Mutations in an antibody Fv modelled against a Prochlorococcus annexin

The starting design is an antibody Fv with no well-defined position on its target, an annexin from Prochlorococcus, possibly represented here by a single domain. All structures and binding effects below come from computation, and none has been tested experimentally.

Target sequence: MKEMHNENNIMTSSAKKYNHYQNSSNKYSEFDKRKLRGKMNNLFNGSAEDKLKALNLAEELADKSTLPILRRGLKDMDPEIVELSASLIGKFK

Starting design: VH: EVQLQQSGPELVKPGASVKISCKASGYNFASGLMNWMKQSPEKSLEWIGEIIIILDEVTDNQKFKAKATLTVDKSSSTAYMQLKSLTSEDSAVYYCARVSQFYWGQGTSVTVSS VL: DIVLTQSPASLAVSLGQRATISCRASESVTIDGKTYLQWYQQKPGQPPKVLIYAASNRASGVPARFSGSGSGTDFSLNIHPVEEDDIAMYFCQQAGTFPYTFGGGTKLEIK

Predicted complex (target, then binder):
Amino acid sequence: MKEMHNENNIMTSSAKKYNHYQNSSNKYSEFDKRKLRGKMNNLFNGSAEDKLKALNLAEELADKSTLPILRRGLKDMDPEIVELSASLIGKFK
Amino acid sequence: EVQLQQSGPELVKPGASVKISCKASGYNFASGLMNWMKQSPEKSLEWIGEIIIILDEVTDNQKFKAKATLTVDKSSSTAYMQLKSLTSEDSAVYYCARVSQFYWGQGTSVTVSS
Amino acid sequence: DIVLTQSPASLAVSLGQRATISCRASESVTIDGKTYLQWYQQKPGQPPKVLIYAASNRASGVPARFSGSGSGTDFSLNIHPVEEDDIAMYFCQQAGTFPYTFGGGTKLEIK
């Protein structure tokens, strides 16, 4: 059976910006979330560009299950990765 | 340039408390982690704990949970470690560090003497 | 707790020769494909200085004669050729699993 995203929770670009964290859990199945987190972990083994892609995915998912990846980002040597990771962690406070 | 400047040596009596400071400069302190280590006179190193500064969230080594309290003051970019109920076993050099970014403070010697 | 067992506890090596220091972890320090194993050098009166991170990557400014290798639970620090400036204590450390732990240290001397 194909996994389906609830497209009714996807808004226009400006409305999506304001409602990102409110709708993230409804947009993704638990199966989808697990696959995205696996991809994020793999990207964090790569280049700085790959790590930025992982953090963009974590921001889009906007779910507390990304905190382990974001905590991994705080241990990065690249200051940009550290600061973006901290910014994303702060959104859950 | 990243720097971690620790407070000076402490000579204290058993039962007292001490609060070691670690002032950070050259990076975004609030976005970082801070770790604390103990180095005994026989040179063994032990990790005391880590604070995620933006969350004010501490993970303690269980061995030190009753001994050490980790705090931060974001406005002064300073991390603190308070050691309480000091005994001769606590005599050591204590370090703050950003382990993953390779920055260690210069160390703070604590000597507990009757 | 992950125990890191360093060997030898002390090592005397002639100038120009190879020093090999071993670190064995009681459990894997590789988490989600990343190895959280560092090597430190510490000279008297100084804080530890990172030489190697992620098992095999040399930190900035560290001479090429220092190299790290290993994976899983078995790791090595190699110093070749050994120079007089290398007289120090050496520690391995894992930062993958809480509590973070250190090896017992290896004292390097020149004979």

Residues are numbered sequentially along each chain, without an antibody numbering scheme. Each variant is made from, and compared with, the best design so far, called the baseline.

The first variant carries light-chain Lys34Thr in CDR-L1, where the lysine has no assignable partner. Introducing it lowers the predicted affinity. The Fv remains unplaced, so no contact accounts for the decline.

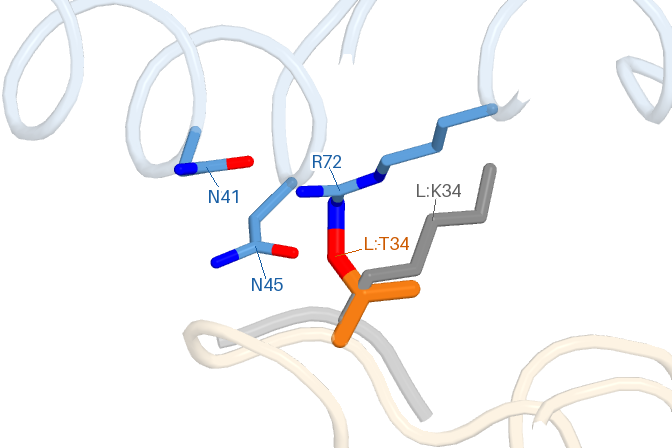
Light-chain Lys34Thr near target Asn41, Asn45 and Arg72, with the old binder overlaid on the new pose, the old side chain gray, the new one orange and target residues blue. Throughout, dashed lines are the polar contacts of just the one model drawn; the discussion ignores those that don't recur across predictions.

Heavy-chain Phe102Trp enlarges an aromatic residue in CDR-H3, while light-chain Gly33Ile adds a branched side chain to CDR-L1; neither original residue has known contacts. The model makes this a likely poorer binder than the baseline. Its position is still uncertain, and the two effects cannot be separated.

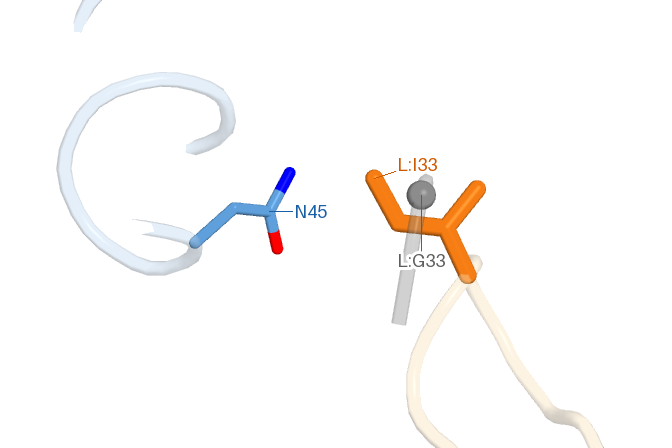
Light-chain Gly33Ile with target Asn45.

The same glycine is next altered alone, by light-chain Gly33Thr. The predicted grip loosens, again without a reliable pose. Glycine permits backbone conformations that branched residues disfavor, and the loop may need that freedom.

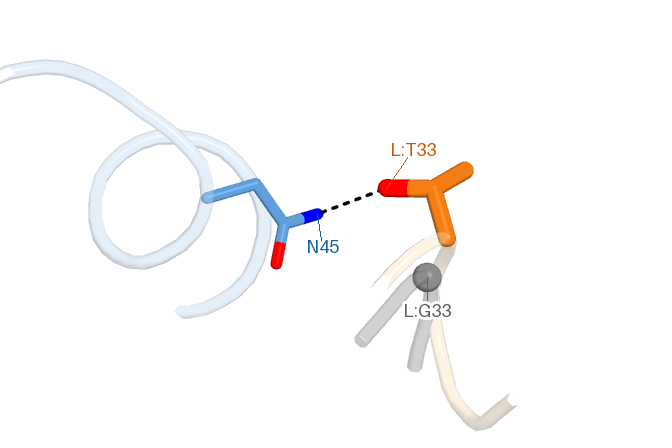
Light-chain Gly33Thr with target Asn45.

In CDR-H2, heavy-chain Glu50Tyr replaces an acid with an aromatic ring and Ile54Val shortens a hydrophobic side chain, both at sites without established partners. The variant is expected to bind less tightly than the baseline. No dependable interface emerges to show why.

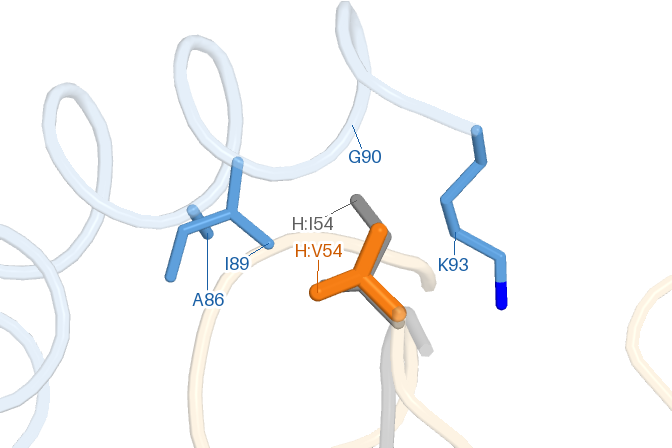
Heavy-chain Ile54Val with target Ala86, Ile89, Gly90 and Lys93.

Heavy-chain Ser31Pro in CDR-H1 is combined with light-chain Tyr53Arg in the framework, the original contacts again being unknown. The pair is predicted to weaken binding. Proline restricts the backbone and arginine adds charge, but with the Fv unplaced neither can be blamed.

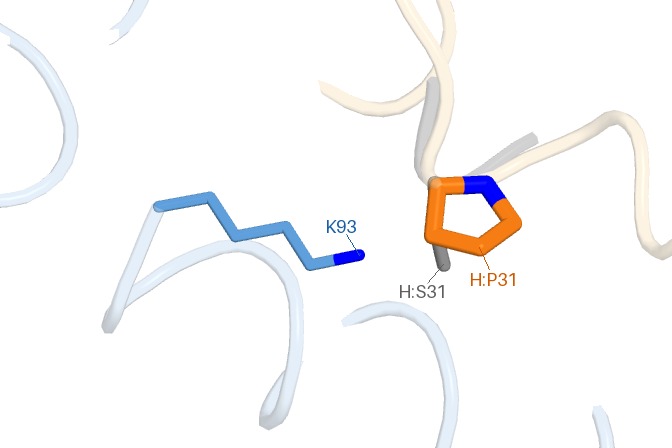
Heavy-chain Ser31Pro with target Lys93, the old binder overlaid on the new pose.

Light-chain Thr35Ser removes a methyl group from a CDR-L1 residue with no identified partner. This lowers the computed affinity. The pose stays unresolved and offers no explanation.

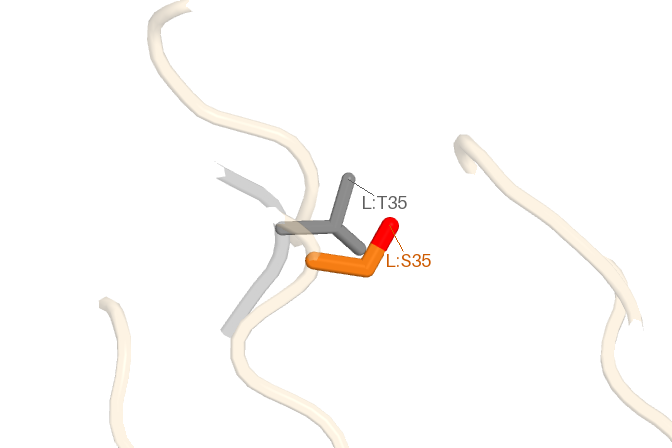
Light-chain Thr35Ser, with no target residue close enough to draw.

Heavy-chain Asn28Tyr puts a ring into CDR-H1, and light-chain Asp32Asn neutralizes an acid in CDR-L1; neither site has defined contacts. The result is likely a poorer binder, according to the model. It too lacks a trustworthy pose, and either mutation could be responsible.

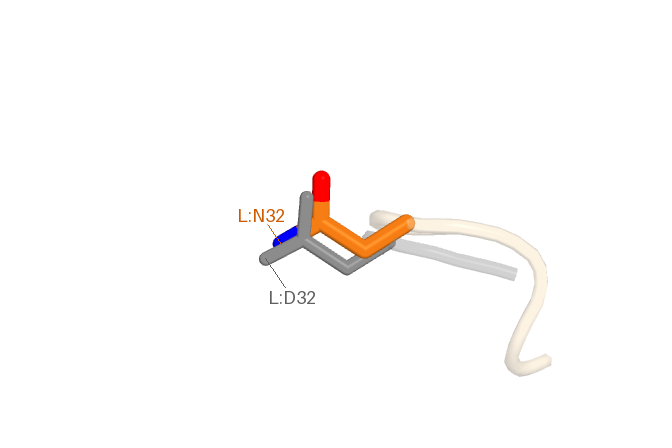
Light-chain Asp32Asn, the old binder overlaid on the new pose, with no target residue close enough to draw.

The binder is then altered by heavy-chain Asn28Gly and light-chain Tyr53Phe, removing an amide side chain and a hydroxyl whose partners are unknown. Its modelled grip loosens. No settled interface appears, and the starting design remains the baseline.

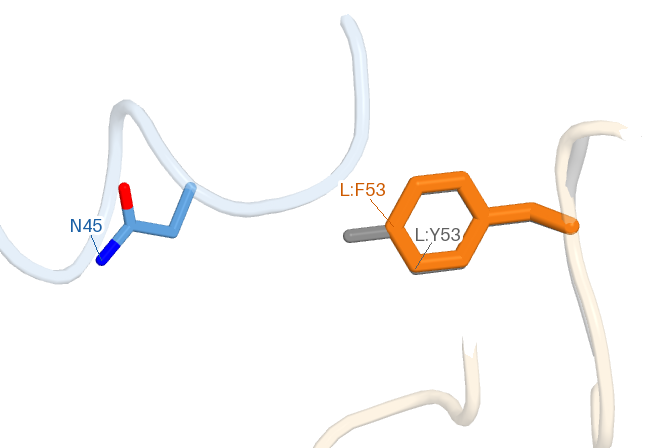
Light-chain Tyr53Phe with target Asn45, the old binder overlaid on the new pose.

Heavy-chain Ser31Ala and Phe102Gly strip a hydroxyl from CDR-H1 and a ring from CDR-H3, again without assignable prior contacts. This variant is predicted to bind more tightly and becomes the baseline. The Fv now adopts a defined pose, with heavy-chain Ala31 against target Glu83 and Gly102 making no persistent contact. Alanine may fit the target helix well, or losing the ring may let CDR-H3 settle; the credit belongs to the pair.

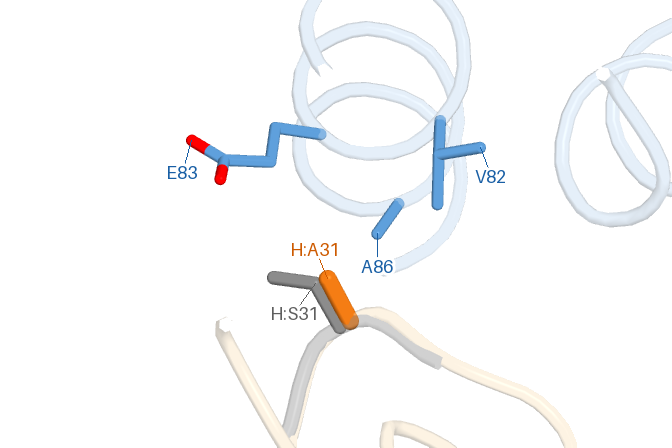
Heavy-chain Ser31Ala with target Val82, Glu83 and Ala86.

On this baseline, heavy-chain Asn28 rests against target Glu83 and light-chain Gly33 grazes target Asn45. Mutating them together, as Asn28Asp and Gly33Pro, is predicted to weaken binding greatly. The defined pose is lost. Aspartate may be repelled by Glu83, and proline may deny CDR-L1 the flexibility of glycine. Every variant at either position has fared worse, although heavy-chain Asn28 has never been changed alone.

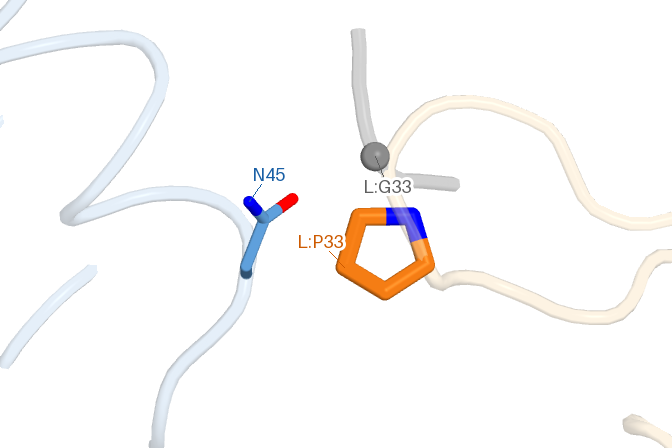
Light-chain Gly33Pro with target Asn45.

Light-chain Lys34Gln and Tyr36Trp replace residues at the margin of contact, the lysine brushing target Asn45 and Arg72 and the tyrosine brushing Arg72 and Lys75. Introducing them keeps the predicted affinity about the same, and neither is retained. Light-chain Gln34 now hydrogen-bonds to and lies against target Arg72, Trp36 packs against Arg72 and Lys75, and heavy-chain Gln101 reaches target Met77. These additional contacts bring no clear benefit, for reasons the structure does not reveal.

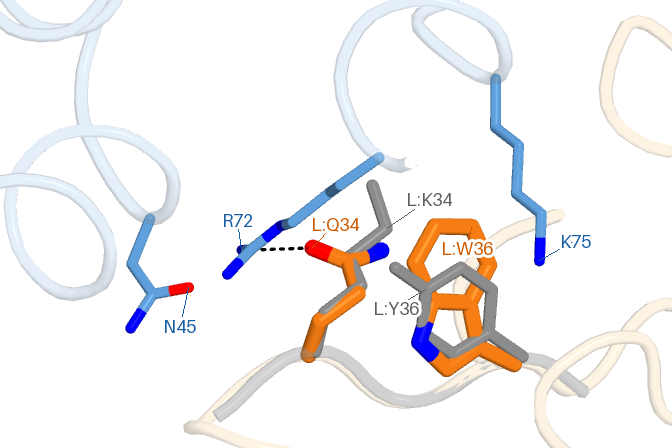
Light-chain Lys34Gln and Tyr36Trp with target Asn45, Arg72 and Lys75, the old binder overlaid on the new pose.

Light-chain Asp32Asn returns, now alone, at a residue that lies against target Asn41. The model rates it a likely better binder, and it joins the baseline. The asparagine keeps that contact, its backbone hydrogen-bonds to target Asn45 and Arg72, and light-chain Phe98 comes to rest on target Arg71. Since the new bonds use the backbone, the neutral amide probably helps by letting the loop seat differently. Its earlier poor showing may reflect the accompanying heavy-chain Asn28Tyr or the unplaced background.

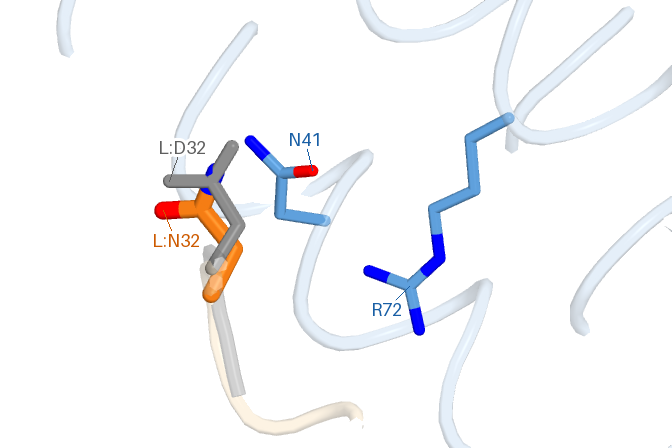
Light-chain Asp32Asn with target Asn41 and Arg72, the old binder overlaid on the new pose.

The binder is next altered by heavy-chain Ile52Met in CDR-H2, where the isoleucine touches only target Arg71. The predicted grip tightens greatly, and the mutation is carried forward. Methionine keeps Arg71 and also reaches target Leu74 and Ile89, while heavy-chain Glu57 forms a salt bridge with Arg71. The longer, unbranched side chain probably extends into a hydrophobic patch that isoleucine cannot reach, and may help align the charged pair.

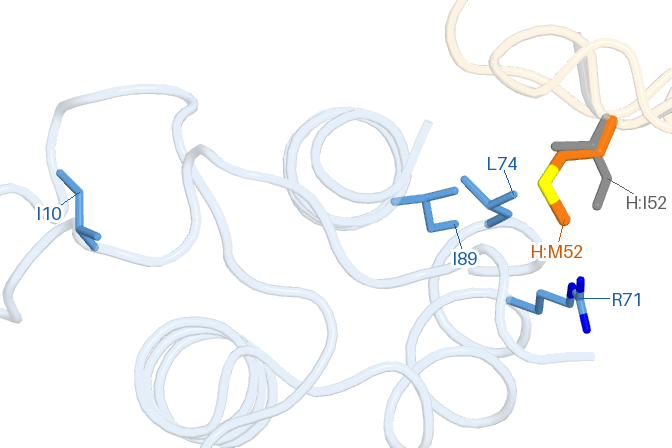
Heavy-chain Ile52Met with target Ile10, Arg71, Leu74 and Ile89.

Heavy-chain Ile54 packs against target Ile89 and makes a backbone hydrogen bond to Lys93, while light-chain Tyr100 in CDR-L3 hydrogen-bonds to target Lys75. The variant combining Ile54Gln and Tyr100Asp is expected to bind far less tightly than the baseline. The glutamine preserves both interactions, touches target Gly90 and bonds to the backbone of target Ala86, but the aspartate holds no lasting contact. Heavy-chain Asn28 also loses target Glu83, and light-chain Tyr36 loses Lys75. Aspartate may be too short to reach the lysine despite its complementary charge, though placing a polar glutamine against Ile89 could also be costly.

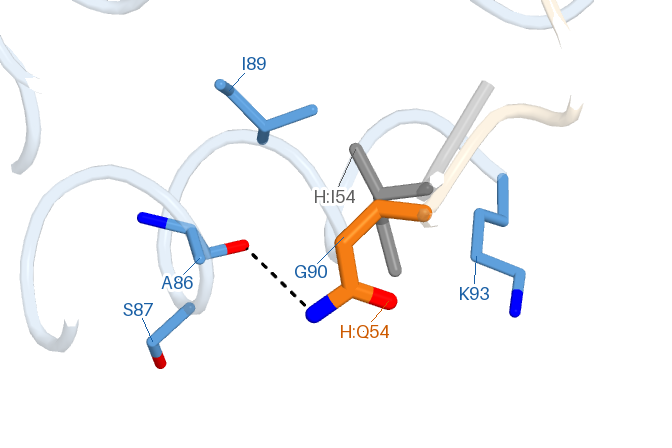
Heavy-chain Ile54Gln with target Ala86, Ser87, Ile89, Gly90 and Lys93, the old binder overlaid on the new pose.

Heavy-chain Ile54Tyr changes that same neighbor of target Ile89 and Lys93 on its own. It is predicted to weaken binding greatly. The backbone bond to Lys93 survives, but the ring lies on target Gly90 and the Ile89 contact disappears. The site seems to suit the particular shape and nonpolar character of isoleucine, a reading compatible with the valine and glutamine variants, though both carried a second mutation.

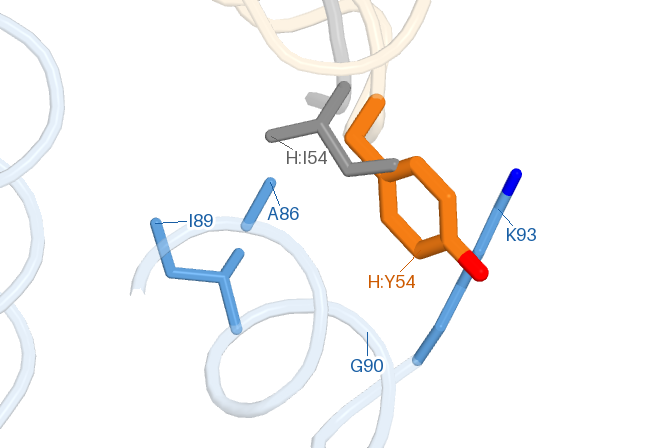
Heavy-chain Ile54Tyr with target Ala86, Ile89, Gly90 and Lys93.

Light-chain Tyr53Arg is revisited singly, with the tyrosine now resting on target Met77. Introducing it leaves the computed affinity about the same, and the baseline stands. Arginine also packs against Met77, while heavy-chain Gln101 gains a contact with target Lys75 and light-chain Tyr36 loses one. In this pose, the long stem of arginine can apparently stand in for the ring.

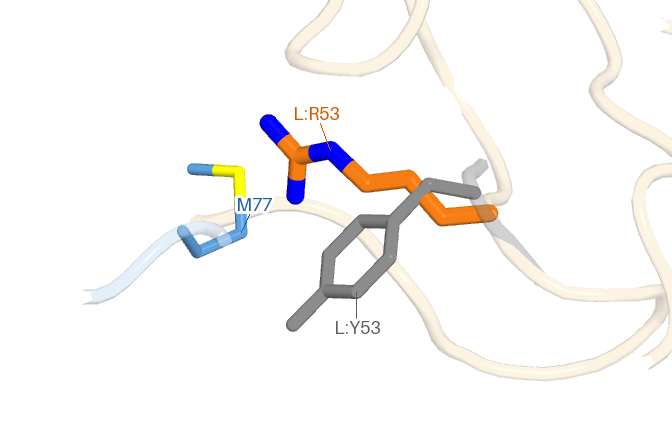
Light-chain Tyr53Arg with target Met77.

The best design overall therefore carries heavy-chain Ser31Ala, Ile52Met and Phe102Gly with light-chain Asp32Asn. It has a confidently modelled interface and is predicted to bind far better than the starting design.

Final design: VH: EVQLQQSGPELVKPGASVKISCKASGYNFAAGLMNWMKQSPEKSLEWIGEIMIILDEVTDNQKFKAKATLTVDKSSSTAYMQLKSLTSEDSAVYYCARVSQGYWGQGTSVTVSS VL: DIVLTQSPASLAVSLGQRATISCRASESVTINGKTYLQWYQQKPGQPPKVLIYAASNRASGVPARFSGSGSGTDFSLNIHPVEEDDIAMYFCQQAGTFPYTFGGGTKLEIK

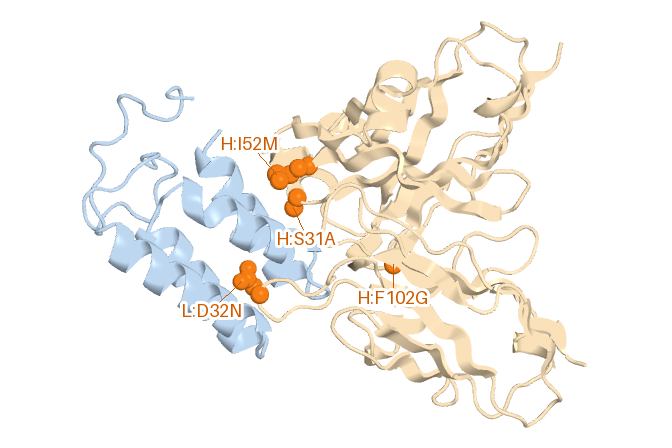
The final complex, with the target pale blue, the binder pale orange and the side chains that differ from the start shown as orange spheres.

The predictions favor a binder that covers the target's helical patch at Leu74 and Ile89 with well-fitted aliphatic side chains. Heavy-chain Met52 supplies flexible reach to both, Ile54 and Leu55 cover Ile89, and Leu33 meets Leu74 and Lys75. The neighboring basic residues take polar partners: target Arg71 pairs with heavy-chain Glu57, and target Lys75 hydrogen-bonds to light-chain Tyr100 and the backbone of light-chain Ala95. Heavy-chain Gln101 bonds to the target backbone at Leu74 and Asp76 and shares Met77 with light-chain position 53, where tyrosine and arginine serve similarly. At the edges, the predictions favor neutral light-chain Asn32 against target Asn41, Asn45 and Arg72, and uncharged heavy-chain Asn28 and Ala31 against target Glu83, with the alanine accompanied by heavy-chain Gly102.

They argue against tyrosine at heavy-chain position 54 and against replacing light-chain Gly33. Less certainly, because the mutations came in pairs, they discourage aspartate at heavy-chain position 28 or light-chain position 100. Heavy-chain Lys74 remains close to the like charge of target Lys93, a possible liability that no variant tests.